Interviewer: The surface this nanobody covers is a mostly helical stretch of a bacterial DNA polymerase beta domain-containing protein, plus a loop near the end of that chain.

The target sequence is: MKLEHYPSEKLKKEILASIAKHLSIENYRVFFFGSRVTGKNTERSDIDVGIEGPHAIPGHILMDIQDDLSELRMLYKIEVVDFAAVGEKFRSVVGSDREFITVH

The starting nanobody is: EVQLVESGGGLVQAGGSLRLSCVASGINIANDYMAWYRQPPGNERDWVATILDDGTEYADSVKGRFTVSRDNAKNTLYLQMNSLEPEDTATYYCWDIDNEIWGQGTLVTVSS

Predicted starting complex, target first:
Amino acid sequence: MKLEHYPSEKLKKEILASIAKHLSIENYRVFFFGSRVTGKNTERSDIDVGIEGPHAIPGHILMDIQDDLSELRMLYKIEVVDFAAVGEKFRSVVGSDREFITVH
Amino acid sequence: EVQLVESGGGLVQAGGSLRLSCVASGINIANDYMAWYRQPPGNERDWVATILDDGTEYADSVKGRFTVSRDNAKNTLYLQMNSLEPEDTATYYCWDIDNEIWGQGTLVTVSS
């Protein structure tokens, strides 16, 4: 994924560390998607992060994850999407345009 | 071979203390993001504490009682657990976030 003003390996660790505070991370896949993965981004584009597990994430947990990621010291806005809670059409549009952060 | 091995678990009475160790081999953990998790019987793994390059974070349920640290010369992560309560009973795991490697776990049982 394209990222102009922040180390991508550091961002991956920070995302994993933040999500892992709220979820049993071994049960979830975490990935980048959206314009920064497809290359259709601008420098002002959000960073889109998908989380996919066996069940929908409770809304308050998803909000806590979003809040933690908003505390990172960077110029970008990170948007978190629970892929277990979105419809099949959304998943189909994203397709294979995912860059996995998790290795499991 | 890369692995993390936890030790120091056991049976302790409420109010007691234990120190857990997580020894890494095959990798150097000195600059890695590392975490402790616990899995109470019949439940999912819950986050306990994280050590970052610039600090530490704790779950609310353990804050002020547990301390994470590392000894780079021994390639070892520690969890000091004080004022233990029965709800601290769990299998404790260390996790190397950078390499996504889990240890096998060490059982802590806190009796009332």
């Amino acid at each position: 994924m394209k990222l102009e003003h922040y180390p991508s390996e550091k961002l991956k660790k920070e995302i994993l560390a933040s999500i892992a505070k709220h979820l049993s991370i071994e049960n979830y896949r975490v990935f980048f998607f959206g314009s920064r993965v497809t290359g259709k981004n601008t420098e002002r584009s959000d960073i889109d992060v998908g989380i996919e597990g066996p069940h929908a994430i409770p809304g308050h947990i998803l909000m806590d994850i979003q809040d933690d990621l908003s505390e990172l010291r960077m110029l970008y806005k990170i948007e978190v999407v629970d892929f277990a809670a979105v419809g099949e059409k959304f998943r189909s549009v994203v397709g294979s345009d995912r860059e996995f952060i998790t290795v499991h | 071979e890369v692995q993390l091995v936890e030790s120091g678990g056991g049976l302790v009475q409420a109010g007691g203390s234990l120190r857990l160790s997580c020894v890494a081999s095959g990798i150097n953990i000195a600059n890695d993001y590392m975490a402790w998790y616990r899995q109470p019987p019949g439940n999912e793994r819950d986050w306990v504490a994280t050590i970052l390059d610039d600090g530490t974070e704790y779950a609310d349920s353990v804050k002020g009682r547990f301390t994470v640290s590392r000894d780079n010369a021994k390639n070892t992560l520690y969890l000091q657990m004080n004022s233990l309560e029965p709800e601290d009973t769990a299998t404790y795991y260390c996790w190397d976030i950078d390499n996504e490697i889990w240890g096998q776990g060490t059982l802590v049982t806190v009796s009332s």

How do they meet?

Designer: The binder's CDR3 and framework cover the target's nonpolar Leu16, Ala17, Ala20 and Ile25, with salt bridges to its Lys13, Lys21 and Glu26. All structures and binding outcomes here are computed, not measured. Each design is made from the best so far, the reference, and compared with it.

Interviewer: What do I97V and E100K do?

Designer: In CDR3, Ile97 rests against target Leu16 and Ala17, while Glu100 touches target Thr102 and hydrogen-bonds to His104 and the Val103 backbone. The pair is predicted to be very damaging. No reliable pose emerges, and either the smaller side chain or the charge reversal could be responsible.

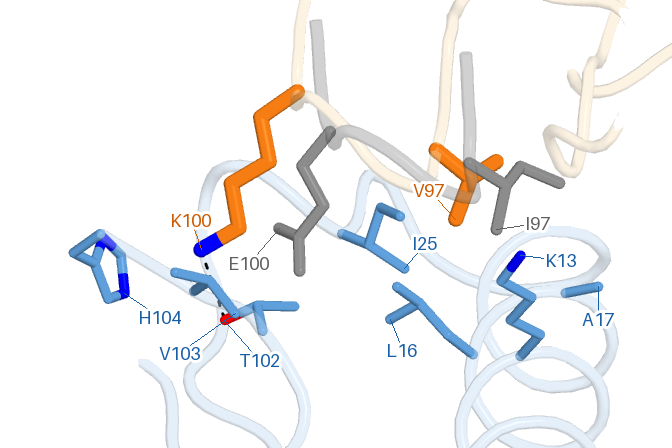
I97V and E100K near target Leu16, Ala17 and Val103, with old side chains gray, new ones orange and target residues blue. Dashes in these pictures mark polar contacts in a single prediction; a bond that most other predictions lack is treated as absent in the text.

Interviewer: And Y33K with E100H?

Designer: Tyr33 in CDR1 lies against target Lys13 and Glu14, and Glu100 holds the target's terminal loop. This is a much poorer predicted binder, with no dependable placement. A lysine beside Lys13 might be repelled, though neither mutation is isolated.

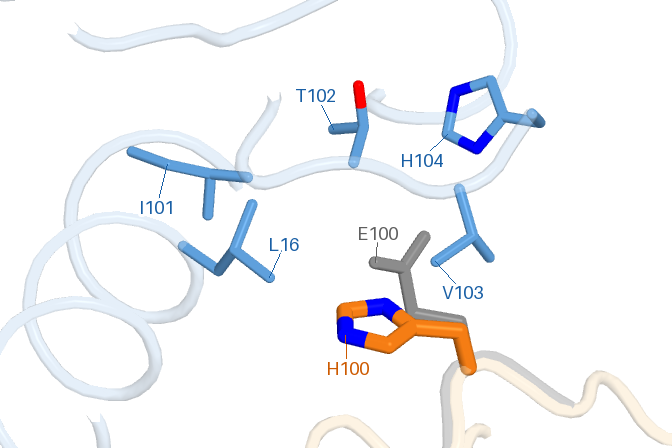
E100H, overlaid on the reference pose, near target Thr102, Val103 and His104.

Interviewer: What about D53P alone?

Designer: Asp53 in CDR2 has no lasting contact with the target. By the model, the mutant is less likely to bind, and its pose is uncertain. The contacts don't explain why.

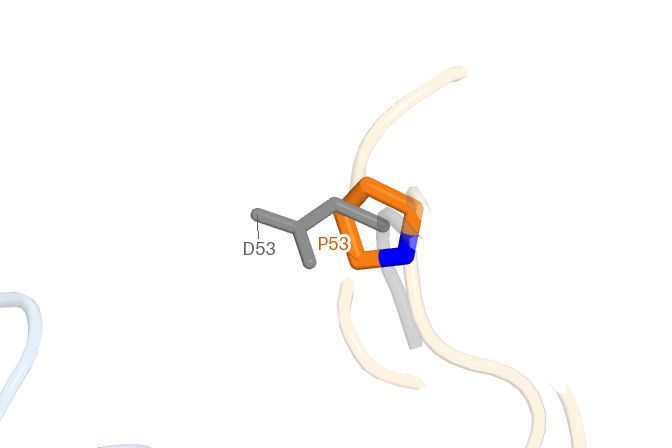
D53P, with no target residue close enough to draw.

Interviewer: How do Y33H and I97L fare?

Designer: Both original residues lie on the target helix, Tyr33 at Lys13 and Glu14, Ile97 at Leu16 and Ala17. Predicted binding is far poorer, and the model cannot place the binder firmly. A smaller, more polar ring or altered branching may spoil the fit.

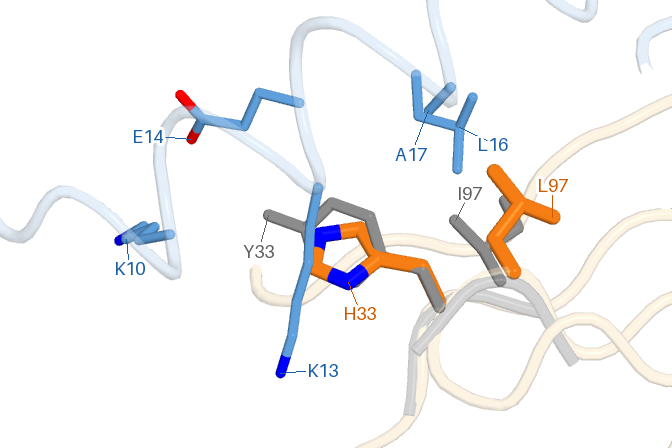
Y33H and I97L beside target Lys13, Glu14, Leu16 and Ala17.

Interviewer: And G55S with E100Q?

Designer: Gly55 in CDR2 makes no regular contact, while Glu100 bonds to target Val103 and His104. This design is a better predicted binder and becomes the reference. Gln100 touches target Leu16, Thr102 and Val103, and hydrogen-bonds to the backbone of Ile101 and Val103. Binder Tyr33 also reaches target Ala17. An amide both donates and accepts hydrogen bonds, which probably suits exposed backbone, although Ser55 could contribute without a steady contact.

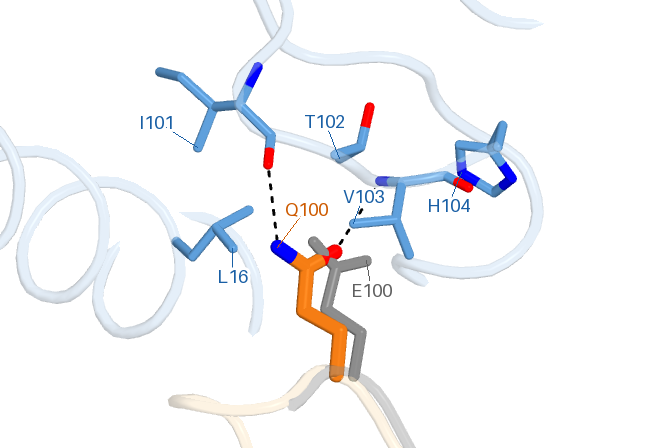
E100Q beside target Leu16 and Ile101 through His104.

Interviewer: What happens with Y33F and E57D?

Designer: Tyr33 now meets target Lys13 and Ala17, and Glu57 in CDR2 forms a salt bridge with target Lys21. The model finds binding much less likely and offers no trustworthy pose. Losing a hydroxyl and shortening an acid are modest changes, so the cause is unclear.

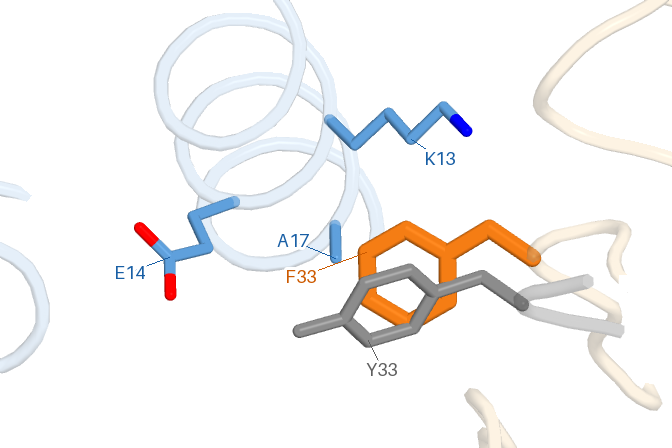
Y33F near target Lys13, Glu14 and Ala17.

Interviewer: And Y33F with D53P?

Designer: Tyr33 again starts on target Lys13 and Ala17, and Asp53 has no steady partner. The combination is predicted to be advantageous, and both mutations join the reference. Phe33 covers target Lys13, Glu14 and Ala17, binder Ile97 gains Lys13, and Pro53 stays unengaged. Each mutation has already appeared in a poorer design, so their effects seem to depend on context, perhaps through loop shape.

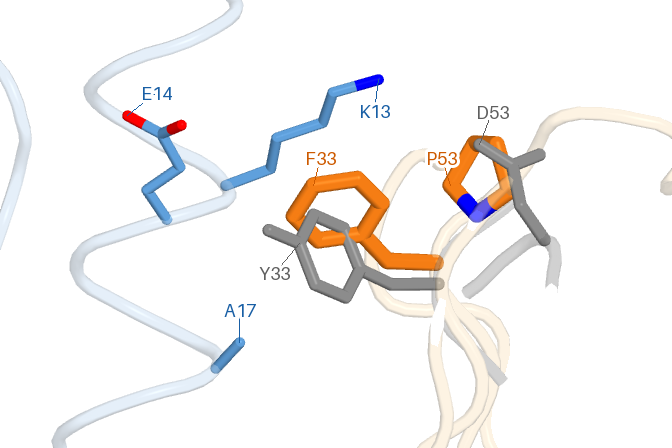
Y33F and D53P with target Lys13, Glu14 and Ala17.

Interviewer: What of W95Y and D98W?

Designer: In CDR3, Trp95 covers target Ala20 and Ile25, and Asp98 pairs with target Lys13. The result is a far poorer predicted binder with no settled pose. Reduced nonpolar cover, the missing negative charge or added bulk could each matter.

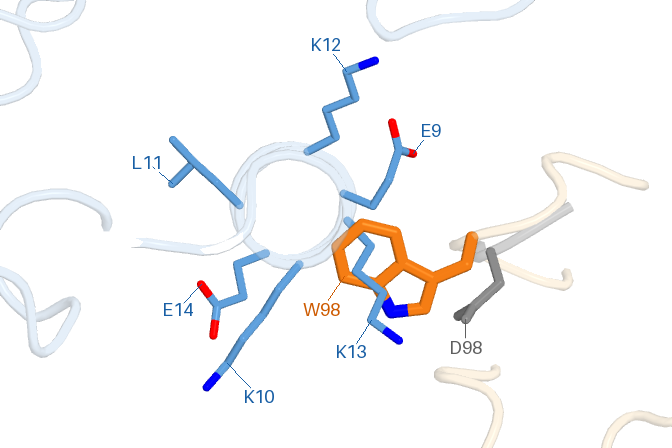
D98W, overlaid on the reference pose, near target Glu9 through Glu14.

Interviewer: What does E57D do by itself?

Designer: Glu57 lies against target Lys21 and pairs with its charge. The mutation is predicted to be tolerated, with no real change, so the reference keeps glutamate. Asp57 preserves both interactions, suggesting that either acid can reach in this setting. Elsewhere, binder Trp95 gains target Leu16 while binder Ile97 loses Lys13.

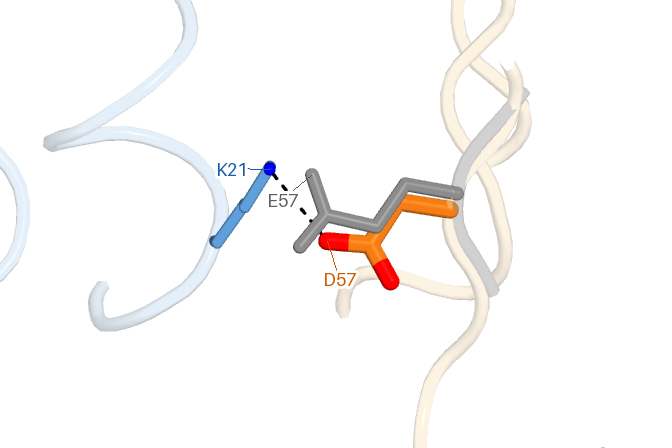
E57D beside target Lys21.

Interviewer: How about N31S and Q100W?

Designer: Asn31 in CDR1 only grazes target Lys13, whereas Gln100 bonds to the target's backbone. By the model, this design is far less likely to bind. Ser31 has no steady contact, and Trp100 touches target Leu16 and Thr102 through His104 but loses the hydrogen bonds. Binder Tyr37 and Trp102 also leave target Ile25, and binder Ile97 leaves Lys13. Bulk seems a poor substitute for backbone bonding.

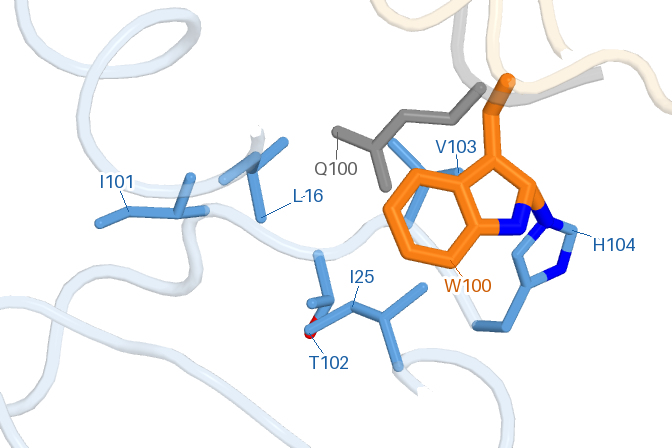
Q100W among target Leu16, Ile25 and Ile101 through His104.

Interviewer: And D98L with Q100R?

Designer: Asp98 supplies the salt bridge to target Lys13, and Gln100 the bonds to target Ile101 and Val103. Replacing both is predicted to be severely damaging, leaving the pose unresolved. Leucine cannot pair with a charge, and arginine may be too long for the backbone site.

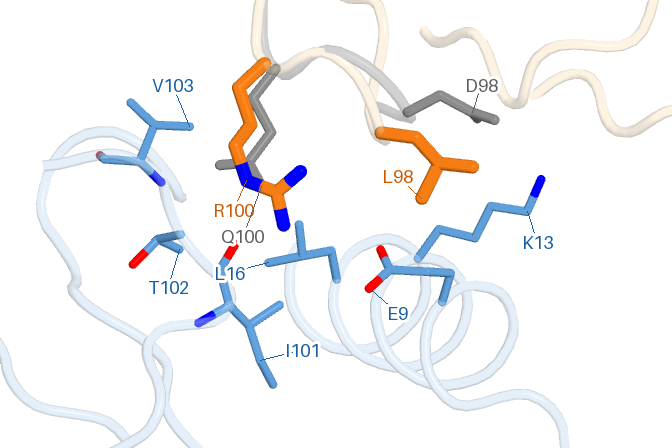
D98L and Q100R, overlaid on the reference pose, near target Lys13, Ile101 and Val103.

Interviewer: What if Q100E restores the starting residue?

Designer: Gln100 touches target Leu16 and bonds to the terminal loop. With glutamate, the design is a much poorer predicted binder and has no reliable placement. This isolates position 100. The two side chains are nearly the same shape, so the amide's hydrogen-bond donor or its neutrality probably makes the difference.

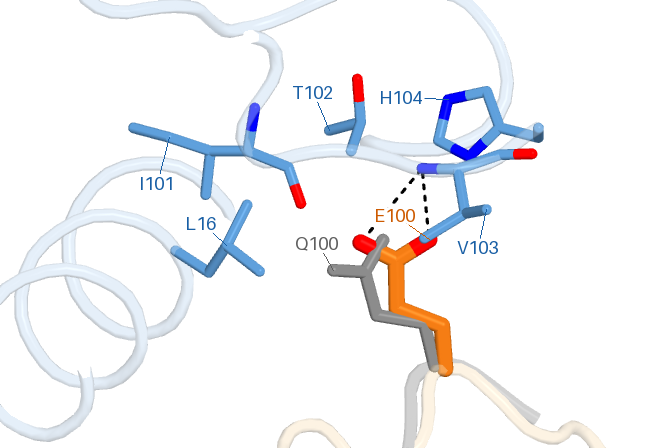
Q100E near target Leu16, Ile101 and Val103.

Interviewer: What comes of F33Y and W95L?

Designer: Phe33 spans target Lys13, Glu14 and Ala17, and Trp95 sits over target Ala20 and Ile25. Modelled binding becomes far less likely. Tyr33 misses Ala17, Leu95 just brushes Ile25, and binder Tyr37 and Trp102 lose Ile25 altogether. The large tryptophan ring may hold this nonpolar cluster together, though the tyrosine could share the blame.

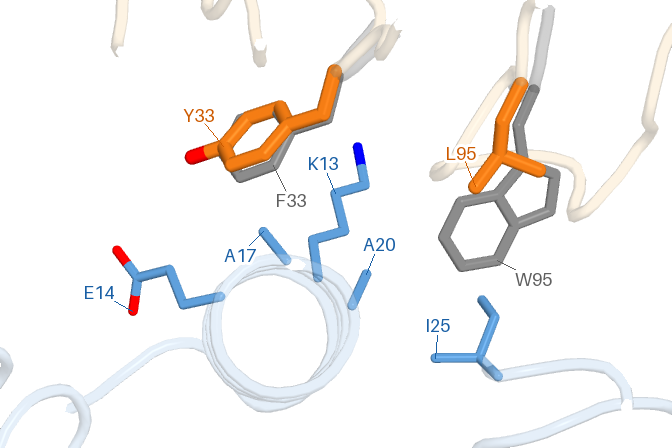
F33Y and W95L with target Lys13, Glu14, Ala17, Ala20 and Ile25.

Interviewer: And F33Y with I97W?

Designer: Phe33 and Ile97 share target Lys13 and Ala17, with Ile97 also on Leu16. The model rates the pair as highly damaging and finds no convincing arrangement. Tryptophan may be too large to sit against the helix, but its effect is not separated from tyrosine's.

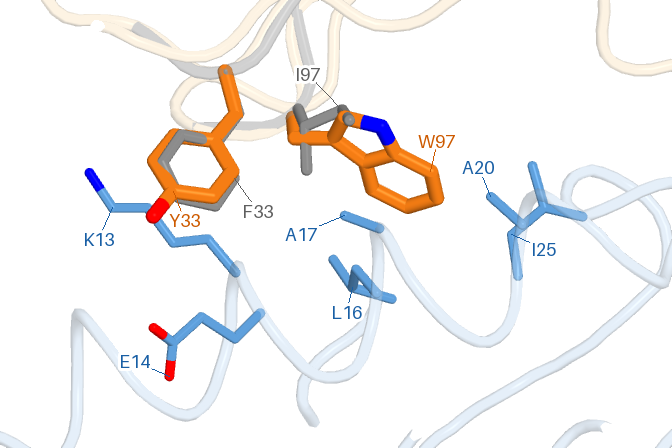
F33Y and I97W, overlaid on the reference pose, near target Lys13, Leu16 and Ala17.

Interviewer: How do I97Q and D98Y turn out?

Designer: Ile97 contacts target Lys13, Leu16 and Ala17, next to the salt bridge made by binder Asp98. This is a far poorer predicted binder, with uncertain geometry. Plausibly it suffers from putting a polar group on a nonpolar patch, removing the lysine's partner, or both.

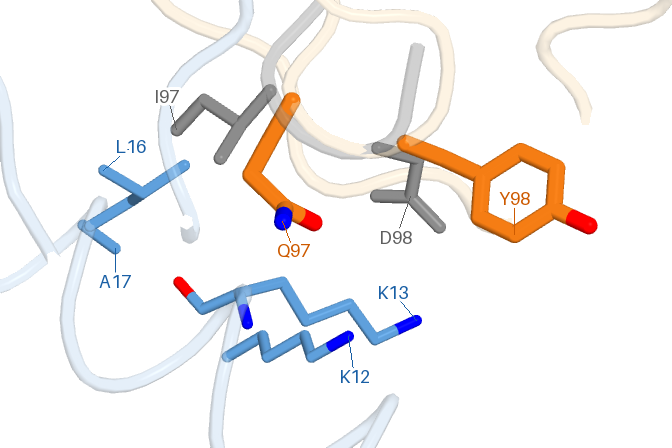
I97Q and D98Y, overlaid on the reference pose, beside target Lys13, Leu16 and Ala17.

Interviewer: What about I97V with Q100A?

Designer: Ile97 and Gln100 both touch target Leu16, and the glutamine adds its backbone bonds. Shortening them makes binding much less likely by the model, with no clear pose. Lost packing and lost hydrogen bonds are both reasonable explanations.

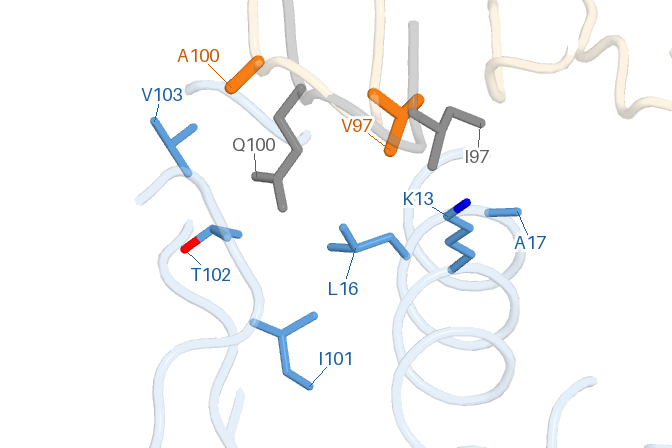
I97V and Q100A near target Leu16, Ala17, Ile101 and Val103.

Interviewer: And L52K?

Designer: Leu52 in CDR2 has no consistent target contact. The mutation is predicted to be advantageous and enters the reference. Lys52 forms a salt bridge with target Glu14, so the gain probably comes from a long, positive side chain reaching an available acid.

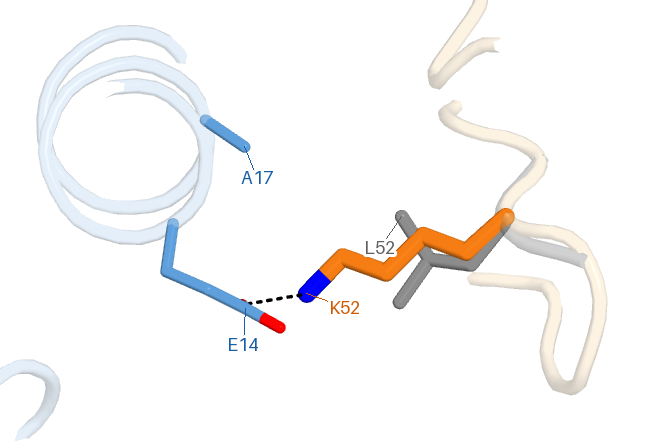
L52K beside target Glu14 and Ala17.

Interviewer: What do F33V and K52D do?

Designer: Phe33 rests on target Lys13 and Glu14, and Lys52 pairs with that same glutamate. The design is a much poorer predicted binder. Neither new residue keeps a steady contact, presumably because valine is too short and aspartate has the same charge as Glu14.

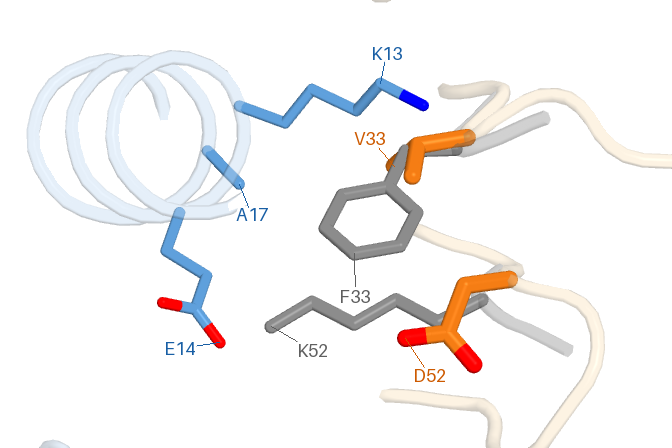
F33V and K52D with target Lys13, Glu14 and Ala17.

Interviewer: And W95V?

Designer: Trp95 now covers target Leu16, Ala20 and Ile25. This single mutation is predicted to be very damaging, and no credible pose results. Valine probably cannot fill the space the ring occupies, consistent with the designs carrying tyrosine or leucine here.

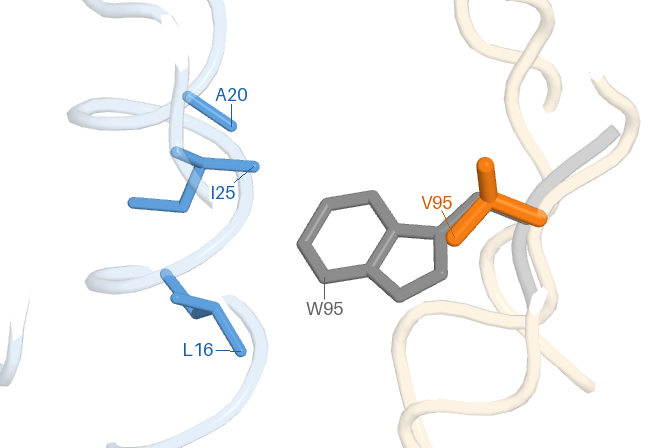
W95V, overlaid on the reference pose, near target Leu16, Ala20 and Ile25.

Interviewer: Which design comes out best overall?

Designer: The one carrying Y33F, L52K, D53P, G55S and E100Q. It is a far better predicted binder than the start, with moderate confidence in its modelled interface.

Its sequence is: EVQLVESGGGLVQAGGSLRLSCVASGINIANDFMAWYRQPPGNERDWVATIKPDSTEYADSVKGRFTVSRDNAKNTLYLQMNSLEPEDTATYYCWDIDNQIWGQGTLVTVSS

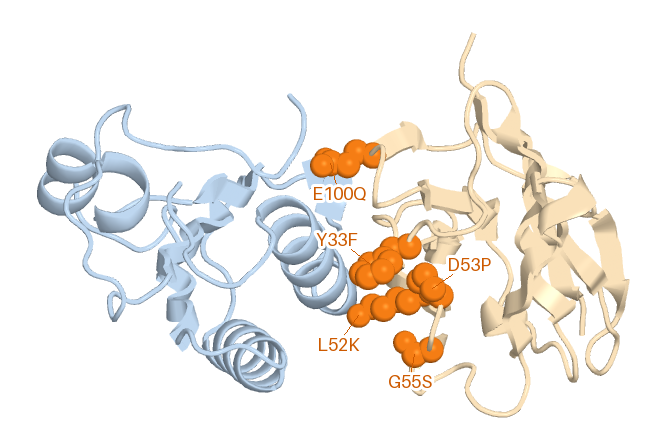
The whole final complex, with the target pale blue, the binder pale orange and side chains that differ from the start as orange spheres.

Interviewer: So what does this target want from a binder?

Designer: The predictions favor a closely fitted nonpolar center, with binder Trp95 over target Leu16, Ala20 and Ile25, and binder Ile97 and Phe33 along the helix. At binder position 100 they favor a neutral amide that bonds to the backbone of target Ile101 and Val103.

Around that center they favor complementary charges: binder Lys52 for target Glu14, Asp98 for target Lys13, and an acid at 57 for target Lys21. The binder's framework adds contacts through Tyr37, Glu44, Arg45, Trp47 and Trp102, although no design tests them. Its Pro53 and Ser55 are carried along without steady contacts or separate evidence of benefit.

The predictions argue against shrinking Trp95 or putting glutamate back at 100. Designs that alter Ile97, remove the acid at 98, or make position 100 tiny, bulky or positive also fare badly in the model, but those warnings are less certain because they come from paired mutations.